The target is a thioesterase from Acidimicrobiia.

Target sequence: MSNSPLAVYRASVLESWIDYNGHMNEGYYAVAFGDATDAYLIHAGFDDRYRIDIGGTFYTVETHIRYLRELQLGDPLLFRTTVLGVDAKKLHLFHSMVHETAGFEAATQEAFLLHVDMGVAKVTPMADDLLGSMESDRDAHSHHWPEGAGNSIRSLRSSQ

Starting minibinder: SELLRLYFRFQREFQHNLFQAFLQFLYQNPDSDDSSGLSASEFKKLAGSGNRQDLYEAIFDHPLFQEFYKEGFKQFEKDFEKFKEKRRKKQ

Backbone model:
């Protein structure tokens, strides 16, 4: 059983992400973190069947990004994801974007998501197996939060 | 899969635009809303508080927003199907 943040997403800095000064544009950090969130959701069990058969989705209601070091074309990125909290309707994540070969942390994102039924546009409980998967990750991470995690967004009230 | 991740990107943009459109409509038409949801002034106060979780929960509980969502989601799905068809034809 692993207590480490999950490494569910990798990318390389793309040419389309580079601005005219030769560095990764601020807005594409948010795009890449969104991709990391999607990768975590898929890892936890949120796939095409869930979307189509259950009709649920996740909506990001709050993010906080820290930009720590500049990135350049082709830089290899590893995203490490910590589940800070989850309940039946809500998910609180922390992502660390790491330059995989140089080993430095380039940026972080704290994110808060609501589970929503797409058919009626209401905040709803997620399916039990998805919730169980996320609770398992939350429990595995609970004593090993990265520095700065949980400092930007109001925490869930959790009995765990 | 790549298609599911593209769907998520389109969905995030749709959701953002829908919330902005709803709040803009409510702010521009404060007296036209006869629902049981929060009023335009209550939303302005909540938005100014910085409490994003409470704000978005209140939006999802608003009957007028639910009407906006139904229409917007139908259009979003049509647009994504057109995108899939256009991408398929270019292959």
């Amino acid at each position: 059983m692993s207590n480490s943040p999950l490494a569910v997403y990798r990318a390389s800095v793309l040419e389309s992400w580079i601005d005219y000064n030769g560095h990764m544009n601020e807005g594409y950090y948010a795009v890449a973190f969104g991709d990391a969130t999607d990768a975590y959701l898929i890892h936890a069990g949120f796939d095409d069947r869930y979307r189509i058969d259950i009709g649920g989705t996740f909506y990001t209601v709050e993010t906080h990004i820290r930009y720590l070091r500049e990135l350049q074309l082709g830089d290899p990125l590893l995203f490490r994801t910590t589940v800070l909290g989850v309940d039946a309707k809500k998910l609180h994540l922390f992502h660390s974007m790491v330059h995989e070969t140089a080993g430095f942390e380039a940026a972080t994102q704290e994110a808060f998501l609501l589970h929503v039924d797409m058919g009626v546009a209401k905040v709803t409980p997620m399916a039990d197996d998805l919730l169980g998967s996320m609770e398992s990750d939350r429990d595995a991470h609970s004593h090993h939060w990265p520095e700065g995690a949980g400092n930007s967004i109001r925490s869930l009230r959790s009995s765990q | 899969s790549e298609l599911l991740r593209l769907y998520f990107r389109f969905q995030r943009e749709f959701q953002h635009n829908l919330f902005q459109a709803f709040l803009q409509f409510l702010y521009q038409n404060p007296d036209s809303d006869d629902s049981s949801g929060l009023s335009a002034s209550e939303f302005k106060k909540l938005a100014g508080s910085g409490n994003r979780q409470d704000l978005y929960e209140a939006i999802f509980d608003h009957p007028l927003f639910q009407e906006f969502y139904k229409e917007g989601f139908k259009q979003f799905e049509k647009d994504f199907e057109k995108f899939k068809e256009k991408r398929r034809k270019k292959q």

All structures here are computer models, and every binding outcome is a prediction drawn from them.

Problem: The first candidate makes substitutions L4Y, F8I and Q53M in the starting binder. Leu4 rests against the target's Ile42 and Asp47, and Phe8 against its Asp38, Ile42 and Phe46. Gln53 touches target Phe112 and hydrogen-bonds to the Arg154 backbone. How does this candidate compare with the parent, the best design so far?

Solution: It ranks lower. The model cannot place it reliably, so contacts offer no explanation, and no single substitution can be blamed.

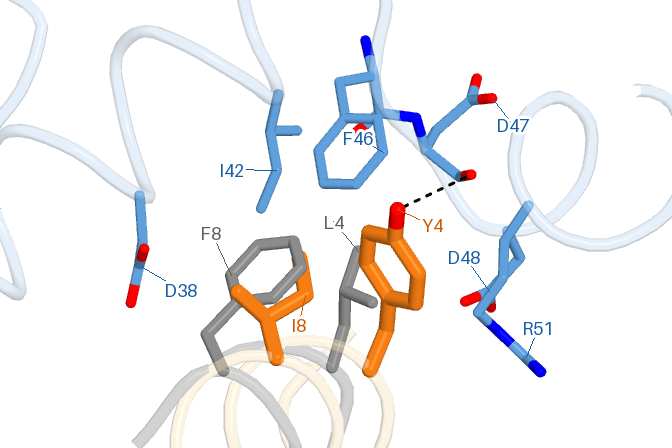
L4Y and F8I near target Asp38, Ile42, Phe46 and Asp47, with old side chains gray, new ones orange and target residues blue. Each close-up shows one of several predicted models, with close polar atoms joined by dashes; a bond that most other predictions lack is treated as absent in the text.

Problem: Binder Arg9 forms a salt bridge with target Asp35, Arg12 with Asp35 and Asp38, and Glu57 with Lys90. What do R9H, R12I and E57D do?

Solution: Computed binding goes down sharply, again without a dependable pose. Removing positive charge opposite the target's aspartates is a plausible cause, though shortening Glu57 may contribute.

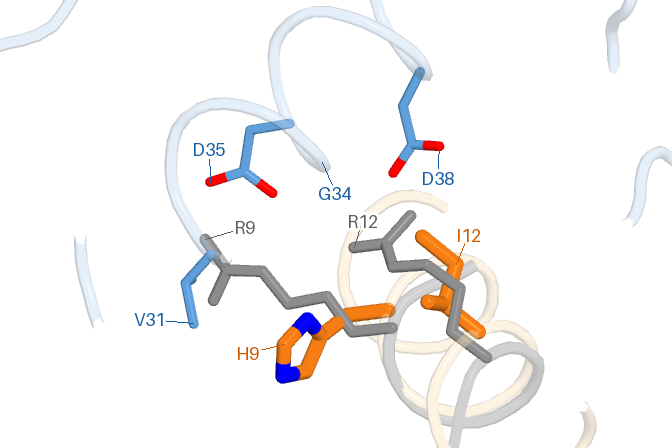
R12I and R9H, overlaid on the parent's pose, near target Gly34, Asp35 and Asp38.

Problem: Asp54, in the binder's third helix, pairs with Arg154 on a target loop. What follows from lengthening it with D54E?

Solution: The candidate comes out ahead in the prediction and becomes the parent. Glu54 only grazes Arg154 in this model, while binder Leu4 gains target Phe46 and Phe8 gains Leu41. The local contact does not explain the improvement.

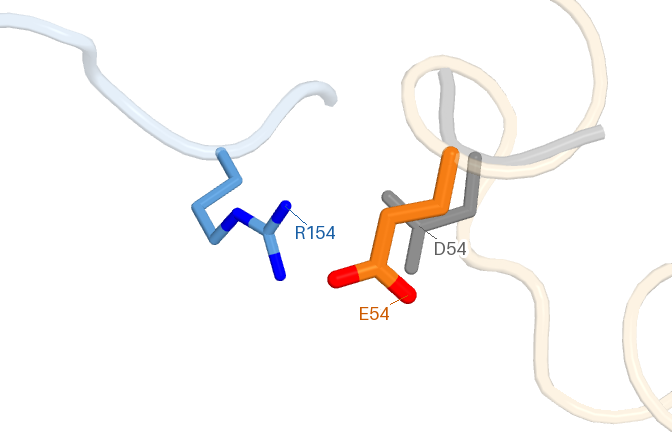
D54E beside target Arg154.

Problem: Binder Phe8 lies on Asp38, Leu41, Ile42 and Phe46, a mostly nonpolar target patch, while loop residue Ser36 has no lasting partner. How do F8M and S36D fare?

Solution: Predicted binding is improved, and both carry forward. Met8 keeps the same neighbors, and binder Gln15 gains a hydrogen bond to the target's Phe58 backbone. Flexible methionine may fit more easily than a ring, but an indirect effect of Asp36 cannot be excluded.

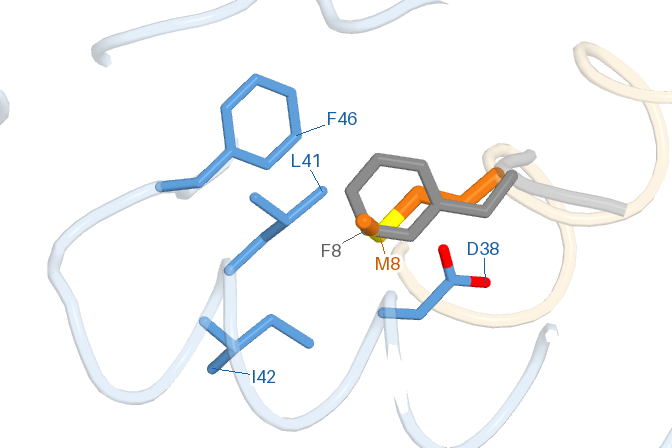
F8M against target Asp38, Leu41, Ile42 and Phe46.

Problem: In this parent, Gln53 and Tyr56 touch Phe112 and Val61, respectively, on the target's strands. What is the effect of Q53W with Y56M?

Solution: The pair is inferior by the score. Trp53 still meets Phe112 and Met56 adds Tyr59, but the binder loses its Gln15 hydrogen bond and Glu57 salt bridge. Bulky tryptophan may shift the helix, although it is not tested alone.

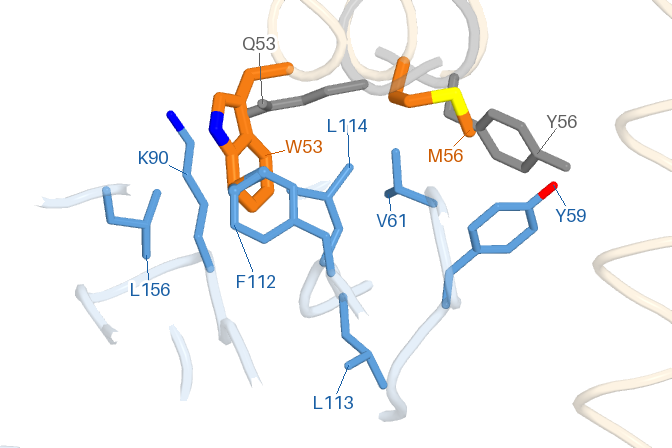
Q53W and Y56M near target Tyr59, Val61 and Phe112.

Problem: Binder Met8 covers the patch around target Phe46, Arg52 leans on target Glu62, and Tyr56 on Val61. Where do M8L, R52M and Y56A rank?

Solution: They rank higher and are all kept. Leu8 touches Asp38 and Phe46, Met52 stays on Glu62, and Ala56 meets both Tyr59 and Val61. A small residue at 56 may let the helix settle against the strand, but the credit cannot be divided.

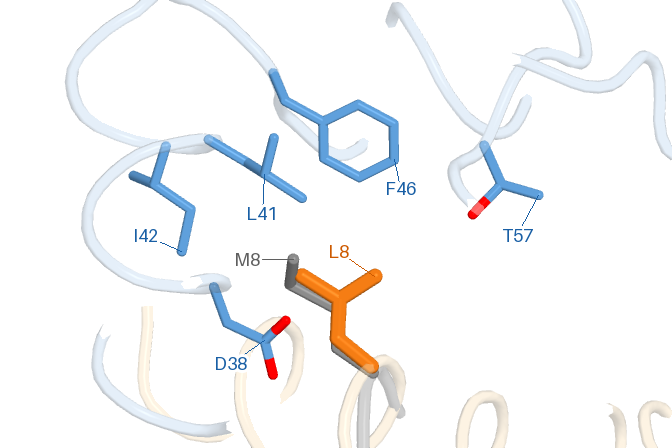
M8L near target Asp38, Leu41, Ile42 and Phe46.

Problem: Leu8, in the binder's first helix, contacts target Asp38 and Phe46. What happens with L8Q alone?

Solution: The candidate falls far behind in the prediction. Gln8 has the same neighbors, so chemistry is the likely issue: a polar amide gives up water here and is poorly repaid by a greasy surface.

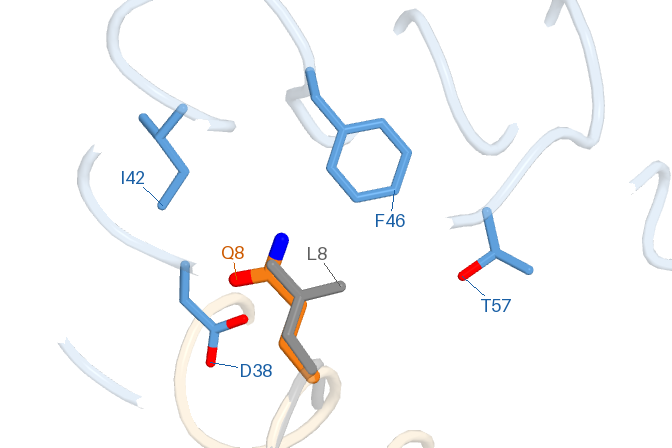
L8Q near target Asp38, Ile42 and Phe46.

Problem: Binder Gln15 lies against target Tyr59. How does removing its side chain with Q15G affect the design?

Solution: Predicted binding is greatly reduced. Gly15 hardly reaches Tyr59, and binder Gln53 and Glu54 lose polar links to target Arg154. Glycine probably leaves a gap and may also loosen the helix.

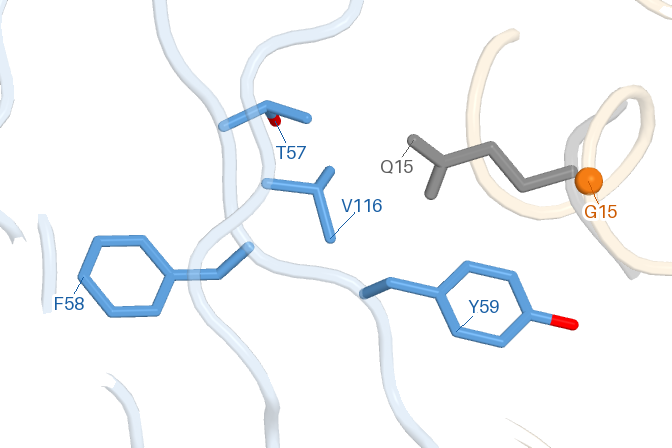
Q15G near target Thr57, Phe58 and Tyr59.

Problem: Binder Gln53 now touches target Phe112 and hydrogen-bonds to both the backbone and side chain of Arg154. What does Q53Y do?

Solution: Computed binding goes down. Tyr53 lies against target Lys90, Phe112 and Leu114, but the hydrogen bonds vanish, as do the salt bridges of binder Glu54 and Glu57. The added packing apparently cannot replace this polar network.

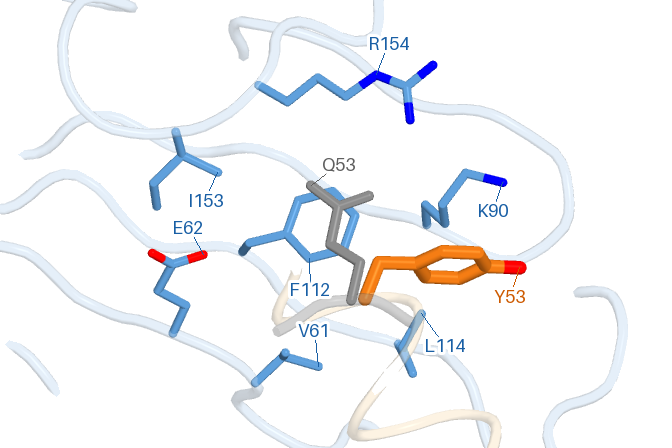
Q53Y near target Lys90, Phe112, Leu114 and Arg154.

Problem: Binder Gln11 hydrogen-bonds to target Thr57, and His16 brushes Tyr59. How do Q11M and H16Q compare with the parent?

Solution: The candidate is superior by the score and takes over as parent. Met11 packs against target Met118, while Gln16 remains marginal. Binder Leu4 and Leu8 regain target Phe46 and Ile42, respectively, and Arg12 recovers its bridge to Asp35. The nonpolar methionine pairing is a likely contributor, though it is not isolated.

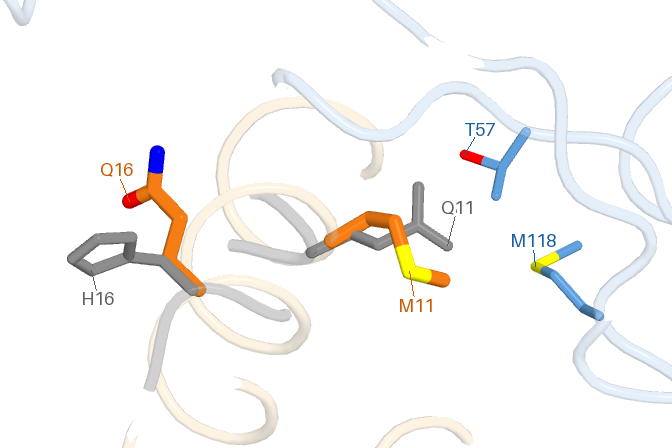
Q11M and H16Q, with target Thr57 and Met118.

Problem: Binder Arg5 skims target Asp38 and Ile42, while Tyr7 rests on Arg51. What comes of R5Q and Y7T?

Solution: The pair ranks much lower. Gln5 is still peripheral, Thr7 scarcely reaches Arg51, and binder Gln15 and Gln53 lose hydrogen bonds to the target backbone. Losing the ring against Arg51 may be costly, as may losing a positive charge near acidic residues.

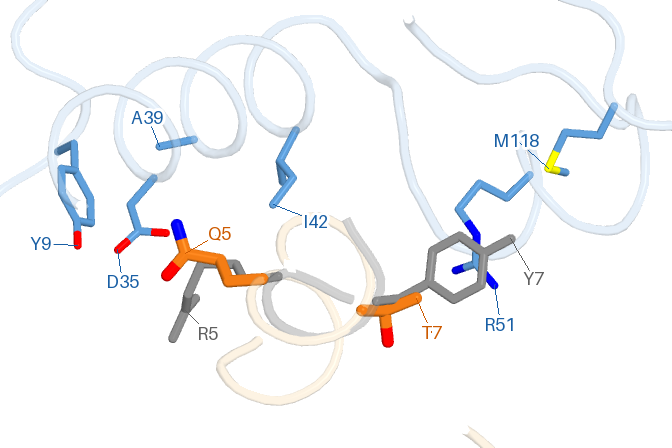
R5Q and Y7T near target Asp35, Ile42 and Arg51.

Problem: Binder Gln15 touches target Tyr59 and hydrogen-bonds to the Phe58 backbone, while Phe73 contacts Met118. How do Q15L and F73Y perform?

Solution: Predicted binding is reduced. Leu15 meets Tyr59 and Met118, and Tyr73 stays on Met118, but binder Arg12 loses polar links to target Gly34 and Asp35. Leucine's side chain cannot hydrogen-bond to the strand, which may be part of the cost.

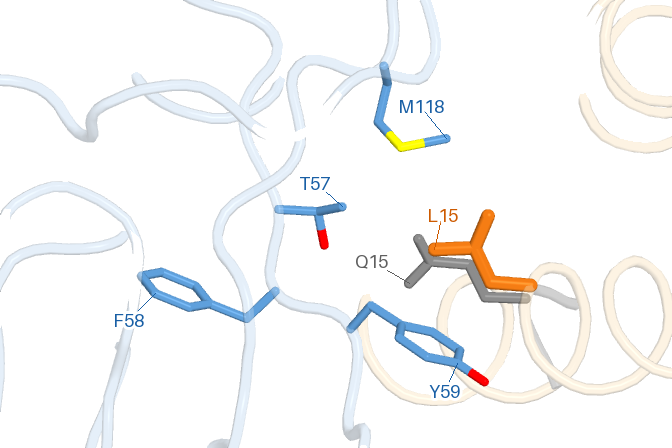
Q15L near target Phe58, Tyr59 and Met118.

Problem: Binder Arg12 bridges target Asp35 and Asp38 and hydrogen-bonds to the Gly34 backbone. Gln16 grazes target Tyr59, and Gln66 lies on Ala121 and Lys122. What about R12K, Q16I and Q66M?

Solution: This candidate comes out behind in the prediction. Lys12 holds only Asp38, Ile16 has no stable partner, and Met66 moves to Val120. Lysine probably cannot match the reach of arginine's broad, forked tip, though the other substitutions may also matter.

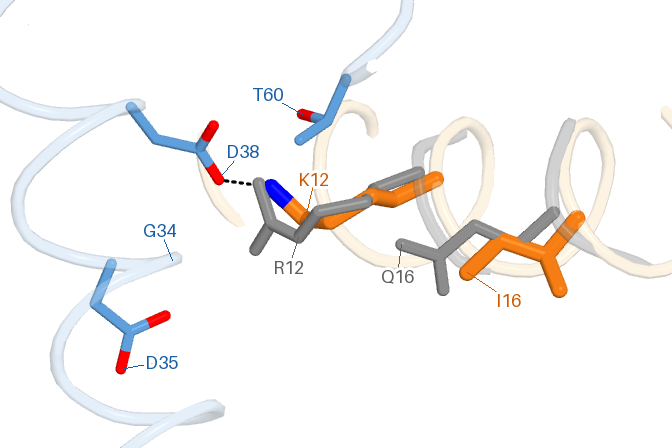
R12K and Q16I near target Gly34, Asp35 and Asp38.

Problem: Lys70, in the binder's fourth helix, touches Val120 on a target loop. What is the result of K70R?

Solution: Predicted binding is essentially unchanged, so the parent stays. Arg70 only skirts Gly119 and Val120, suggesting that either long, basic side chain serves at this edge.

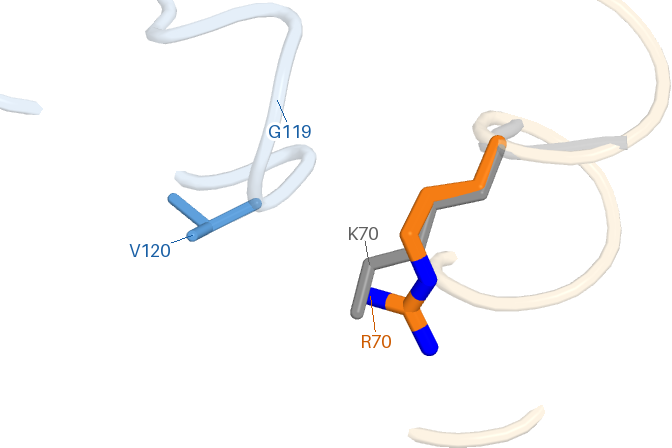
K70R beside target Gly119 and Val120.

Problem: Binder Phe19, Lys70 and Phe73 contact target Tyr59, Val120 and Met118, respectively. How do F19V, K70R and F73Y rank together?

Solution: They are about level by the score and are not kept. Val19 and Tyr73 retain their partners, while Arg70 brushes Gly119. Tolerance of Tyr73 here points to Q15L as the earlier liability. Yet Gln15 loses its hydrogen bond here too, so that bond alone cannot explain its value.

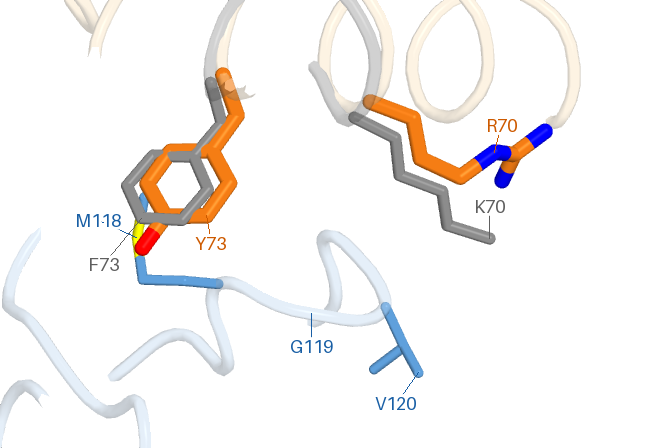
K70R and F73Y near target Met118, Gly119 and Val120.

Problem: Binder Phe43 makes no consistent target contact, while Gln53 touches target Phe112 and hydrogen-bonds to Arg154. What do F43I and Q53R do?

Solution: Computed binding holds about steady, and the parent remains. Ile43 stays off the interface. Arg53 keeps the backbone hydrogen bond and packs against target Lys90, Phe112 and Arg154, perhaps offsetting the nearby like charge and the loss of binder Glu57's salt bridge.

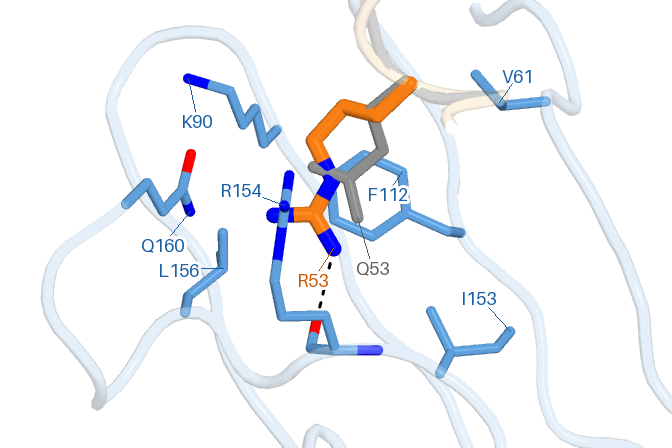
Q53R near target Lys90, Phe112 and Arg154.

The best design overall carries F8L, Q11M, H16Q, S36D, R52M, D54E and Y56A. It comes out far ahead of the start in the prediction, with a confidently modeled interface.

Final sequence: SELLRLYLRFMREFQQNLFQAFLQFLYQNPDSDDSDGLSASEFKKLAGSGNMQELAEAIFDHPLFQEFYKEGFKQFEKDFEKFKEKRRKKQ

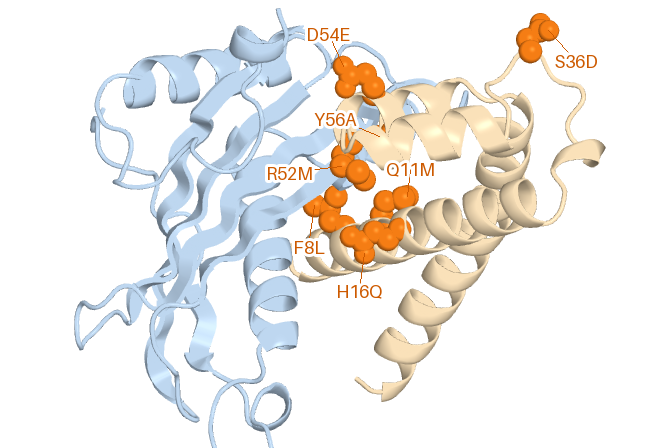
The final complex, with the target pale blue, the binder pale orange and the substituted side chains as orange spheres.

Along the binder's first helix, the predictions favor leucine or methionine at 8 against the target's Ile42 and Phe46, and glutamine at 15 beside its Phe58 and Tyr59. Combined substitutions also support arginines at 9 and 12 facing target Asp35 and Asp38, tyrosine at 7 on Arg51, and methionine at 11 on Met118.

In the third helix, they favor a slender hydrogen-bonding residue at 53 and glutamate at 54, which in the final model pairs with target Arg154. Ala56 suits the target's Tyr59 and Val61. Binder Glu57 bridges to target Lys90, and Phe60, never varied, packs broadly between Tyr59 and Val123. Binder positions 19, 70 and 73 appear tolerant of the changes tried.

The modeled results argue against a polar amide at 8, glycine or leucine at 15, aromatic rings at 53, replacing Arg12, and trimming Arg5 and Tyr7 together.